# Substitutions in a minibinder against a DUF4160 domain-containing protein

The target was a DUF4160 domain-containing protein from Oxalobacteraceae.

Target sequence: MSVPIYKVNAVHLAIDKSHPPHLHVSAIGEVSSGGWKAATLAPRIYIKPPQDGIQDLDFEATPPKGSDPVIQVILPIAAGAVLALPDWLKGVRVHAKTNALVTLLTDEASLRQVAAINHD

Starting binder sequence: SLNFVKIILLKQDVYLTEDGNGNQVYRYLFTYVDQNGNKVTIDVDEEEAADPDAIYEAAQRHLREIARRRAQQ

Predicted structure:
Amino acid sequence: MSVPIYKVNAVHLAIDKSHPPHLHVSAIGEVSSGGWKAATLAPRIYIKPPQDGIQDLDFEATPPKGSDPVIQVILPIAAGAVLALPDWLKGVRVHAKTNALVTLLTDEASLRQVAAINHD
Amino acid sequence: SLNFVKIILLKQDVYLTEDGNGNQVYRYLFTYVDQNGNKVTIDVDEEEAADPDAIYEAAQRHLREIARRRAQQ
């Protein structure tokens, strides 16, 4: 079962040319050991749009099993997600165990246009 | 619903954040898991947190969609 990764270091956004367009989120972070698998950005689900217009994502991965021999060292980990672009969306907030990073759609340093992803 | 998926409430949390005007507000997290280990987290305000049926239905709907997508892979 997935749990939050240790820390999120960077988040990048891109809007594709699909009809309708989608938001691509890329995140880079750290884990505290080897053996982590299946990294994901899991969007939180809302009943009503959040008042700040920010989509929360949980940056998670499957930890190594207690029986797995792993090195106790900080290692990089990455995950991505493809999201809808609802009218209320102003940015994303990526949560890890120890921190969160907010990235806005209006932050041009974080926003790029990319071609539609062929297989996802 | 006839399309019910068995799900279990795994945990609840509360956290302090800001609304769009900078006011401090509480949000409530409800994490559900299905029999295959897929999970979703519903993030709601205080008023919505008082309606557990709506939260359960939202979790149920999204976990069914996750299961559908994975069955197609």

All structures and binding effects described here were computed rather than measured.

## L10N, D19Y and E48Y

Substituting L10N, D19Y and E48Y into the starting binder caused a large predicted loss. Originally, L10 and D19 in the binder's first strand lay against target M1 and Q51, respectively. Its helix 1 residue E48 rested on target K48 and hydrogen-bonded to that residue's backbone. The candidate could not be placed reliably, so the cause remained unclear.

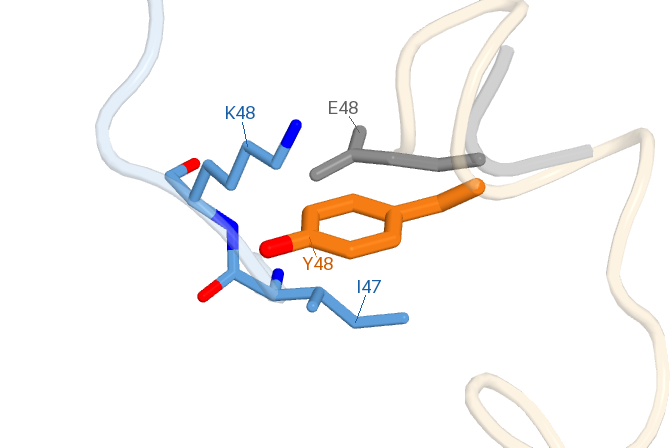
E48Y near target I47 and K48, overlaid on the earlier pose, with the old side chain gray, the new one orange and target residues blue. These views use one predicted model apiece and draw its polar contacts as dashes; a bond that most other predictions lack is treated as absent in the text.

## D19I, E48I and I55T

D19I, E48I and I55T were computed to be strongly unfavorable. Isoleucine could not reproduce the binder's side-chain hydrogen bond to target K48, while threonine put a polar group where helix 2 had grazed target I47. Either might have mattered, but no dependable model of the complex emerged.

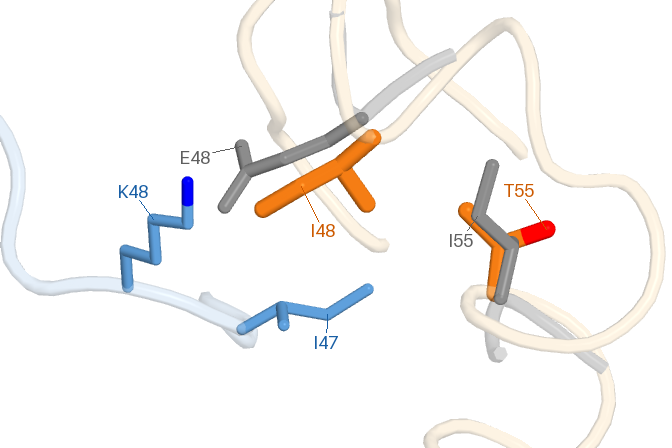
E48I and I55T near target I47 and K48, overlaid on the earlier pose.

## T41W, V44F and E48Y

Predicted affinity decreased sharply with T41W, V44F and E48Y. In the binder's third strand, T41 had touched target R44 and paired backbones with target I45, while V44 lay against target I47. Bulky rings may have crowded this edge, though the binding arrangement was too uncertain to tell.

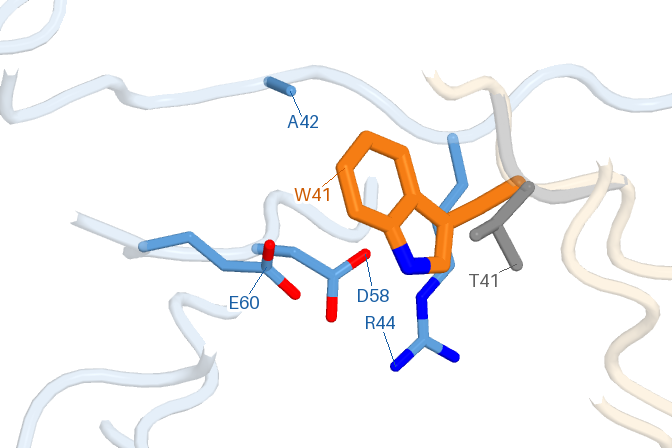
T41W with target A42, R44, D58 and E60.

## T17V, A54L and R61I

T17V, A54L and R61I brought a predicted gain, and this candidate became the current lead. In binder helix 2, A54 had scarcely reached target I47, whereas the longer leucine packed against it. V17 gave up a marginal contact with target R93, position 61 stayed clear of the target, and binder K39 stopped touching target M1. Better hydrophobic coverage of target I47 was a plausible explanation, although A54L was not tested alone.

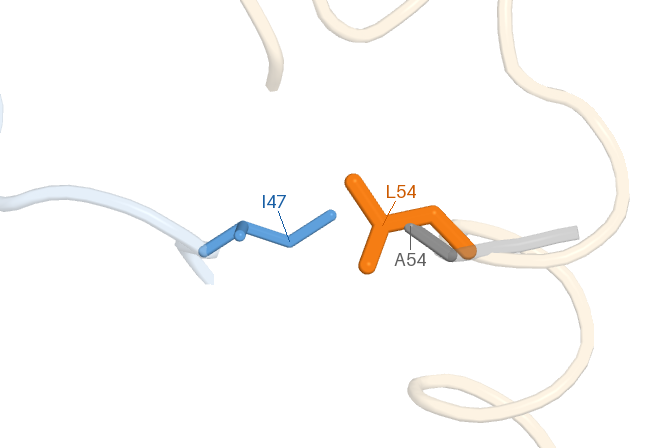
A54L beside target I47.

## Q12V, V14R and H62N

The predicted effect of Q12V, V14R and H62N was negative. Binder positions 12 and 14 made no consistent target contact before or after, and N62 in helix 2 met target I45 as histidine had. However, binder Y15 lost its hydrogen bond to target R44, suggesting that the neighboring substitutions had disturbed the first strand.

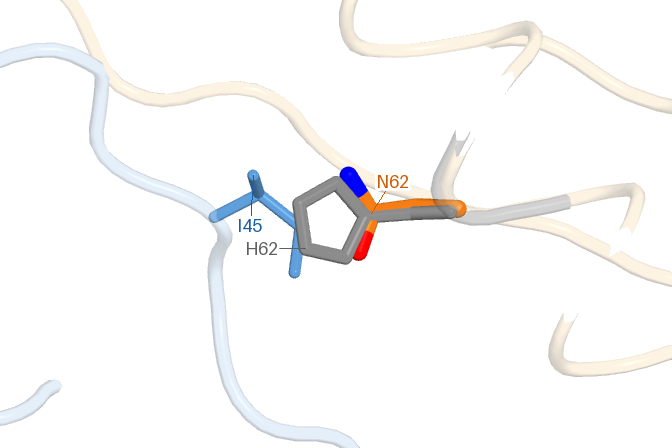
H62N beside target I45.

## V33N, K39Y and D43E

Together, V33N, K39Y and D43E were predicted to be damaging. Binder K39, in strand 3, had formed a salt bridge with target E60 and a hydrogen bond to the backbone of target S2. Tyrosine hydrogen-bonded to both residues but lacked the charge, which may have mattered. Binder E43 retained aspartate's contacts, including the salt bridge to target R44, and position 33 remained off the interface.

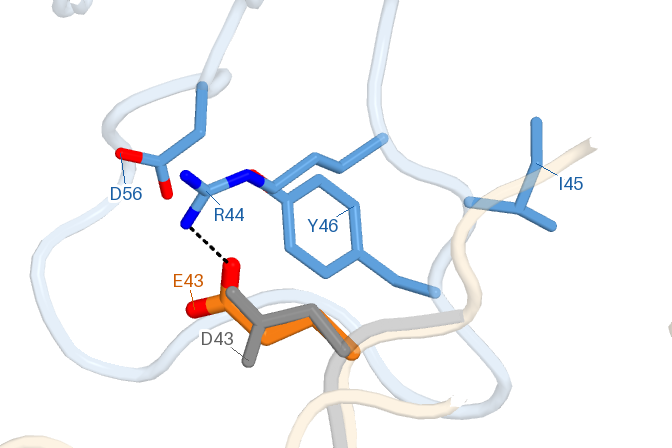
D43E with target R44, I45, Y46 and D56.

## E48Y, L54Y and H62Q

A large predicted loss followed E48Y, L54Y and H62Q. All the new side chains kept their predecessors' packing partners: Y48 met target I47 and K48, Y54 met target I47, and Q62 met target I45. The hydrogen bond to the target K48 backbone disappeared. That alone hardly explained so steep a drop, and the paired tyrosines may have fitted poorly around target I47.

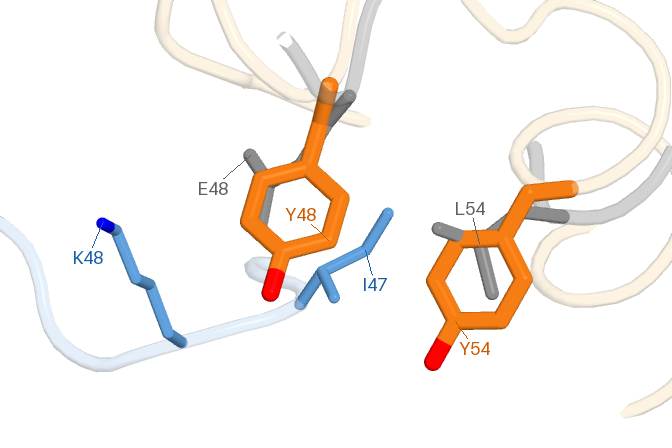
E48Y and L54Y with target I47 and K48.

## L10R, T41I and I42H

L10R, T41I and I42H were computed to be highly unfavorable. The binder shifted to a different pose, in which none of these positions held a steady target contact. Both the backbone pairing of binder T41 and the packing of I42 with target I45 were gone. Putting polar histidine against that hydrophobic residue may have helped dislodge the strand.

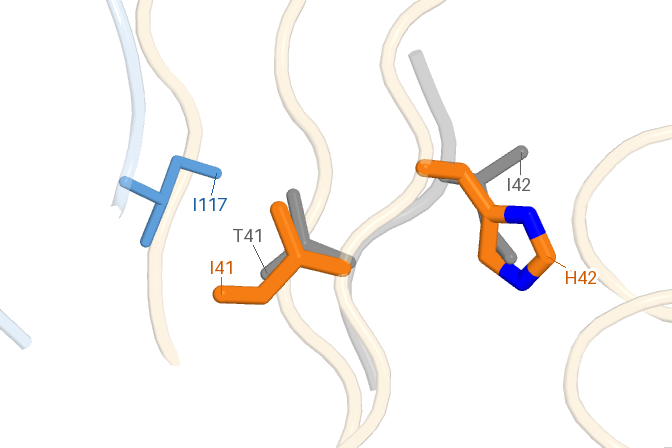
T41I and I42H with target I117, with the old binder overlaid on the new pose.

## N3Y, Y56R and H62N

With N3Y, Y56R and H62N, predicted affinity increased, making this candidate the current lead. Binder positions 3, in a loop, and 56, in helix 2, had no lasting target contact in either form. N62 still lay against target I45, and binder K39 regained its contact with target M1. These small differences did not clearly explain the gain. H62N had also appeared in an unfavorable combination, so it could not simply take the credit.

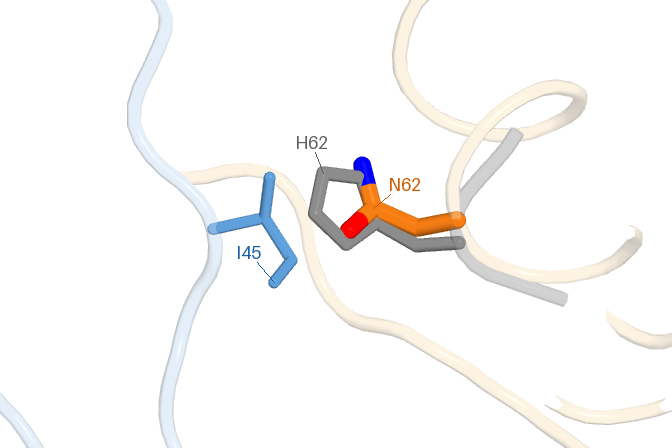
H62N next to target I45.

## D19H, V40L and E48M

D19H, V40L and E48M were predicted to be tolerated, with no clear change, and the current lead was kept. Binder H19 made fuller contact with target Q51 and reached target D52, while L40 only brushed target I45, as valine had. M48 lost the hydrogen bond to the target K48 backbone but still covered target I47 and K48. Binder I42 and A58 also gained contact with target I47. The hydrogen bond thus appeared dispensable here, perhaps offset by added packing.

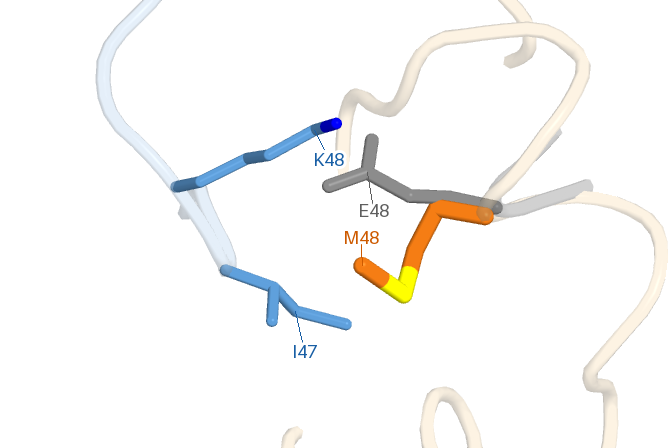
E48M with target I47 and K48.

## R27I, D43N and E47Y

The combination of R27I, D43N and E47Y was predicted to be severely damaging. Binder N43 kept its backbone pairing with target I45 and replaced a potentially repulsive approach to target D56 with a hydrogen bond, but it lost the salt bridge to target R44. E47Y removed helix 1's salt bridge to target K48, and R27I ended a faint contact with target Y46. The lost charge pairing probably outweighed any relief of repulsion.

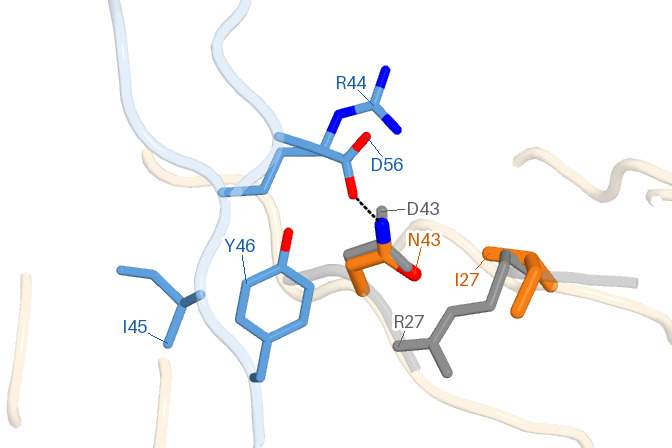
D43N and R27I with target R44, I45, Y46 and D56.

## L29F, V40A and D43P

For L29F, V40A and D43P, the predicted effect was strongly negative. Binder L29, in strand 2, had rested against target R44, and V40 had skimmed target I45. Proline at 43 offered neither a charge for target R44 nor a backbone NH for strand pairing. This was a likely cause, though no trustworthy pose was available to confirm it.

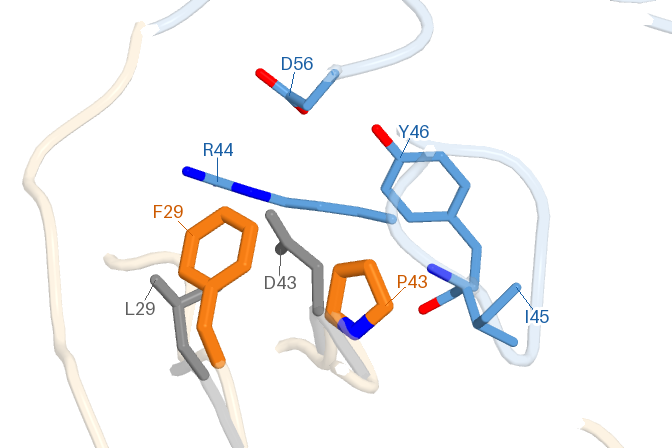
D43P and L29F near target R44, I45, Y46 and D56, overlaid on the earlier pose.

## L29M, I42H and E48R

Predicted affinity decreased greatly with L29M, I42H and E48R. The original binder residues had contacted target R44, I45 and the I47–K48 pair, respectively, but the candidate's placement was unresolved. Histidine may again have suited target I45 poorly, and arginine could have been repelled by target K48.

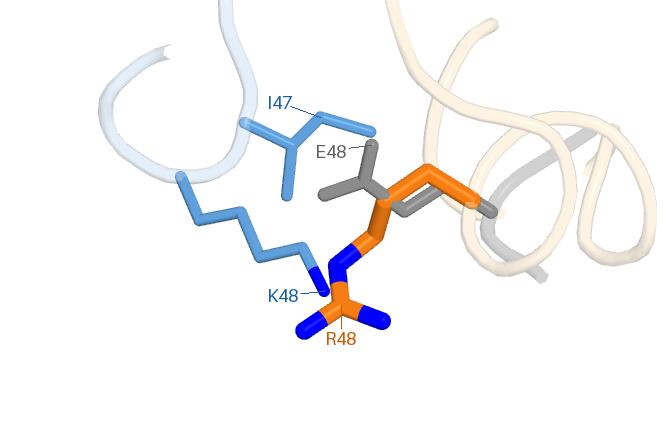
E48R near target I47 and K48, overlaid on the earlier pose.

## Y15F, T41L and I42Y

Y15F, T41L and I42Y produced a predicted loss. Phenylalanine lacked the hydroxyl with which binder Y15 had bonded to target R44. L41 kept the backbone pairing with target I45, which Y42 and now binder V40 also touched. Elsewhere, contacts with target M1, I47 and the K48 backbone were lost, suggesting a looser overall fit.

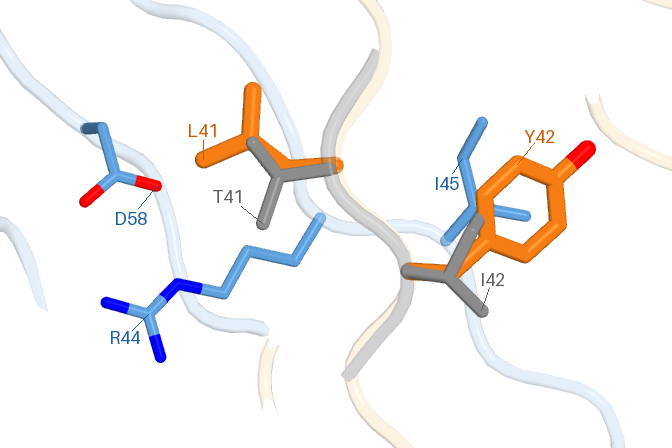
T41L and I42Y with target R44, I45 and D58.

## Y15W, R27Y and D43N

Y15W, R27Y and D43N were computed to be very unfavorable. Binder W15 traded the hydrogen bond with target R44 for packing against target D56, R93 and H95, while Y27 grazed target Q51 instead of Y46. N43 again bonded to target D56 but lost the salt bridge. The new contacts apparently could not compensate for leaving target R44 without these polar partners.

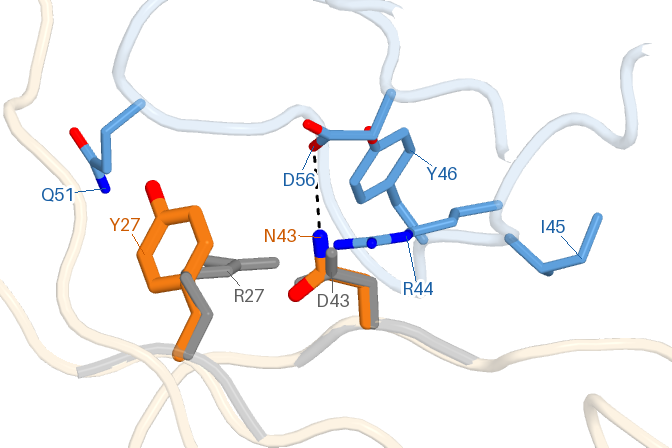
D43N and R27Y with target R44, I45, Y46, Q51 and D56.

## V33I, I42L and N62V

The predicted effect of V33I, I42L and N62V was negative. Binder I33 engaged target M1 more fully, L42 reached target Y46 as well as I45, and V62 stayed against target I45. Other binder residues added packing around target I45 and I47. However, binder E47 lost its salt bridge and E48 its hydrogen bond to target K48, so extra packing may have come at the expense of helix 1's polar contacts.

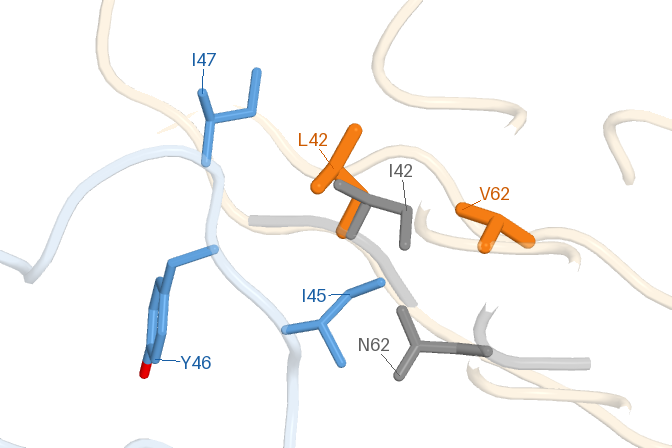
I42L and N62V with target I45, Y46 and I47.

## What the target wants from a binder

The best design by prediction carried T17V, A54L and R61I together with N3Y, Y56R and H62N, and its interface was modelled with confidence.

Final binder sequence: SLYFVKIILLKQDVYLVEDGNGNQVYRYLFTYVDQNGNKVTIDVDEEEAADPDLIREAAQINLREIARRRAQQ

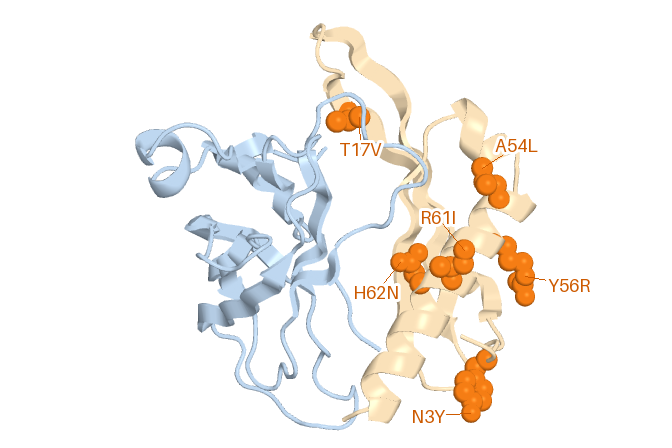
The whole final complex, with the target pale blue, the binder pale orange and side chains that differ from the start as orange spheres.

The predictions favored a binder strand pairing with the backbone of target I45 through positions 41 and 43. Around target R44, they favored aspartate at binder position 43, the hydroxyl of Y15 and the packing of L29. Target I45 and I47 were best covered by the aliphatic binder residues I42, V44 and L54, with N62 alongside. Complementary charges flanked this center: binder K39 paired with target E60, and binder D45 and E47 with target K48. Binder position 48 accommodated glutamate or, in one combination, methionine.

The predictions argued against neutralizing binder position 43, placing histidine at 42, crowding target I47 with aromatic rings, or putting a positive charge beside target K48. Because substitutions always came in groups, these preferences remained inferences. Overall, added packing was not favored when it came at the cost of salt bridges.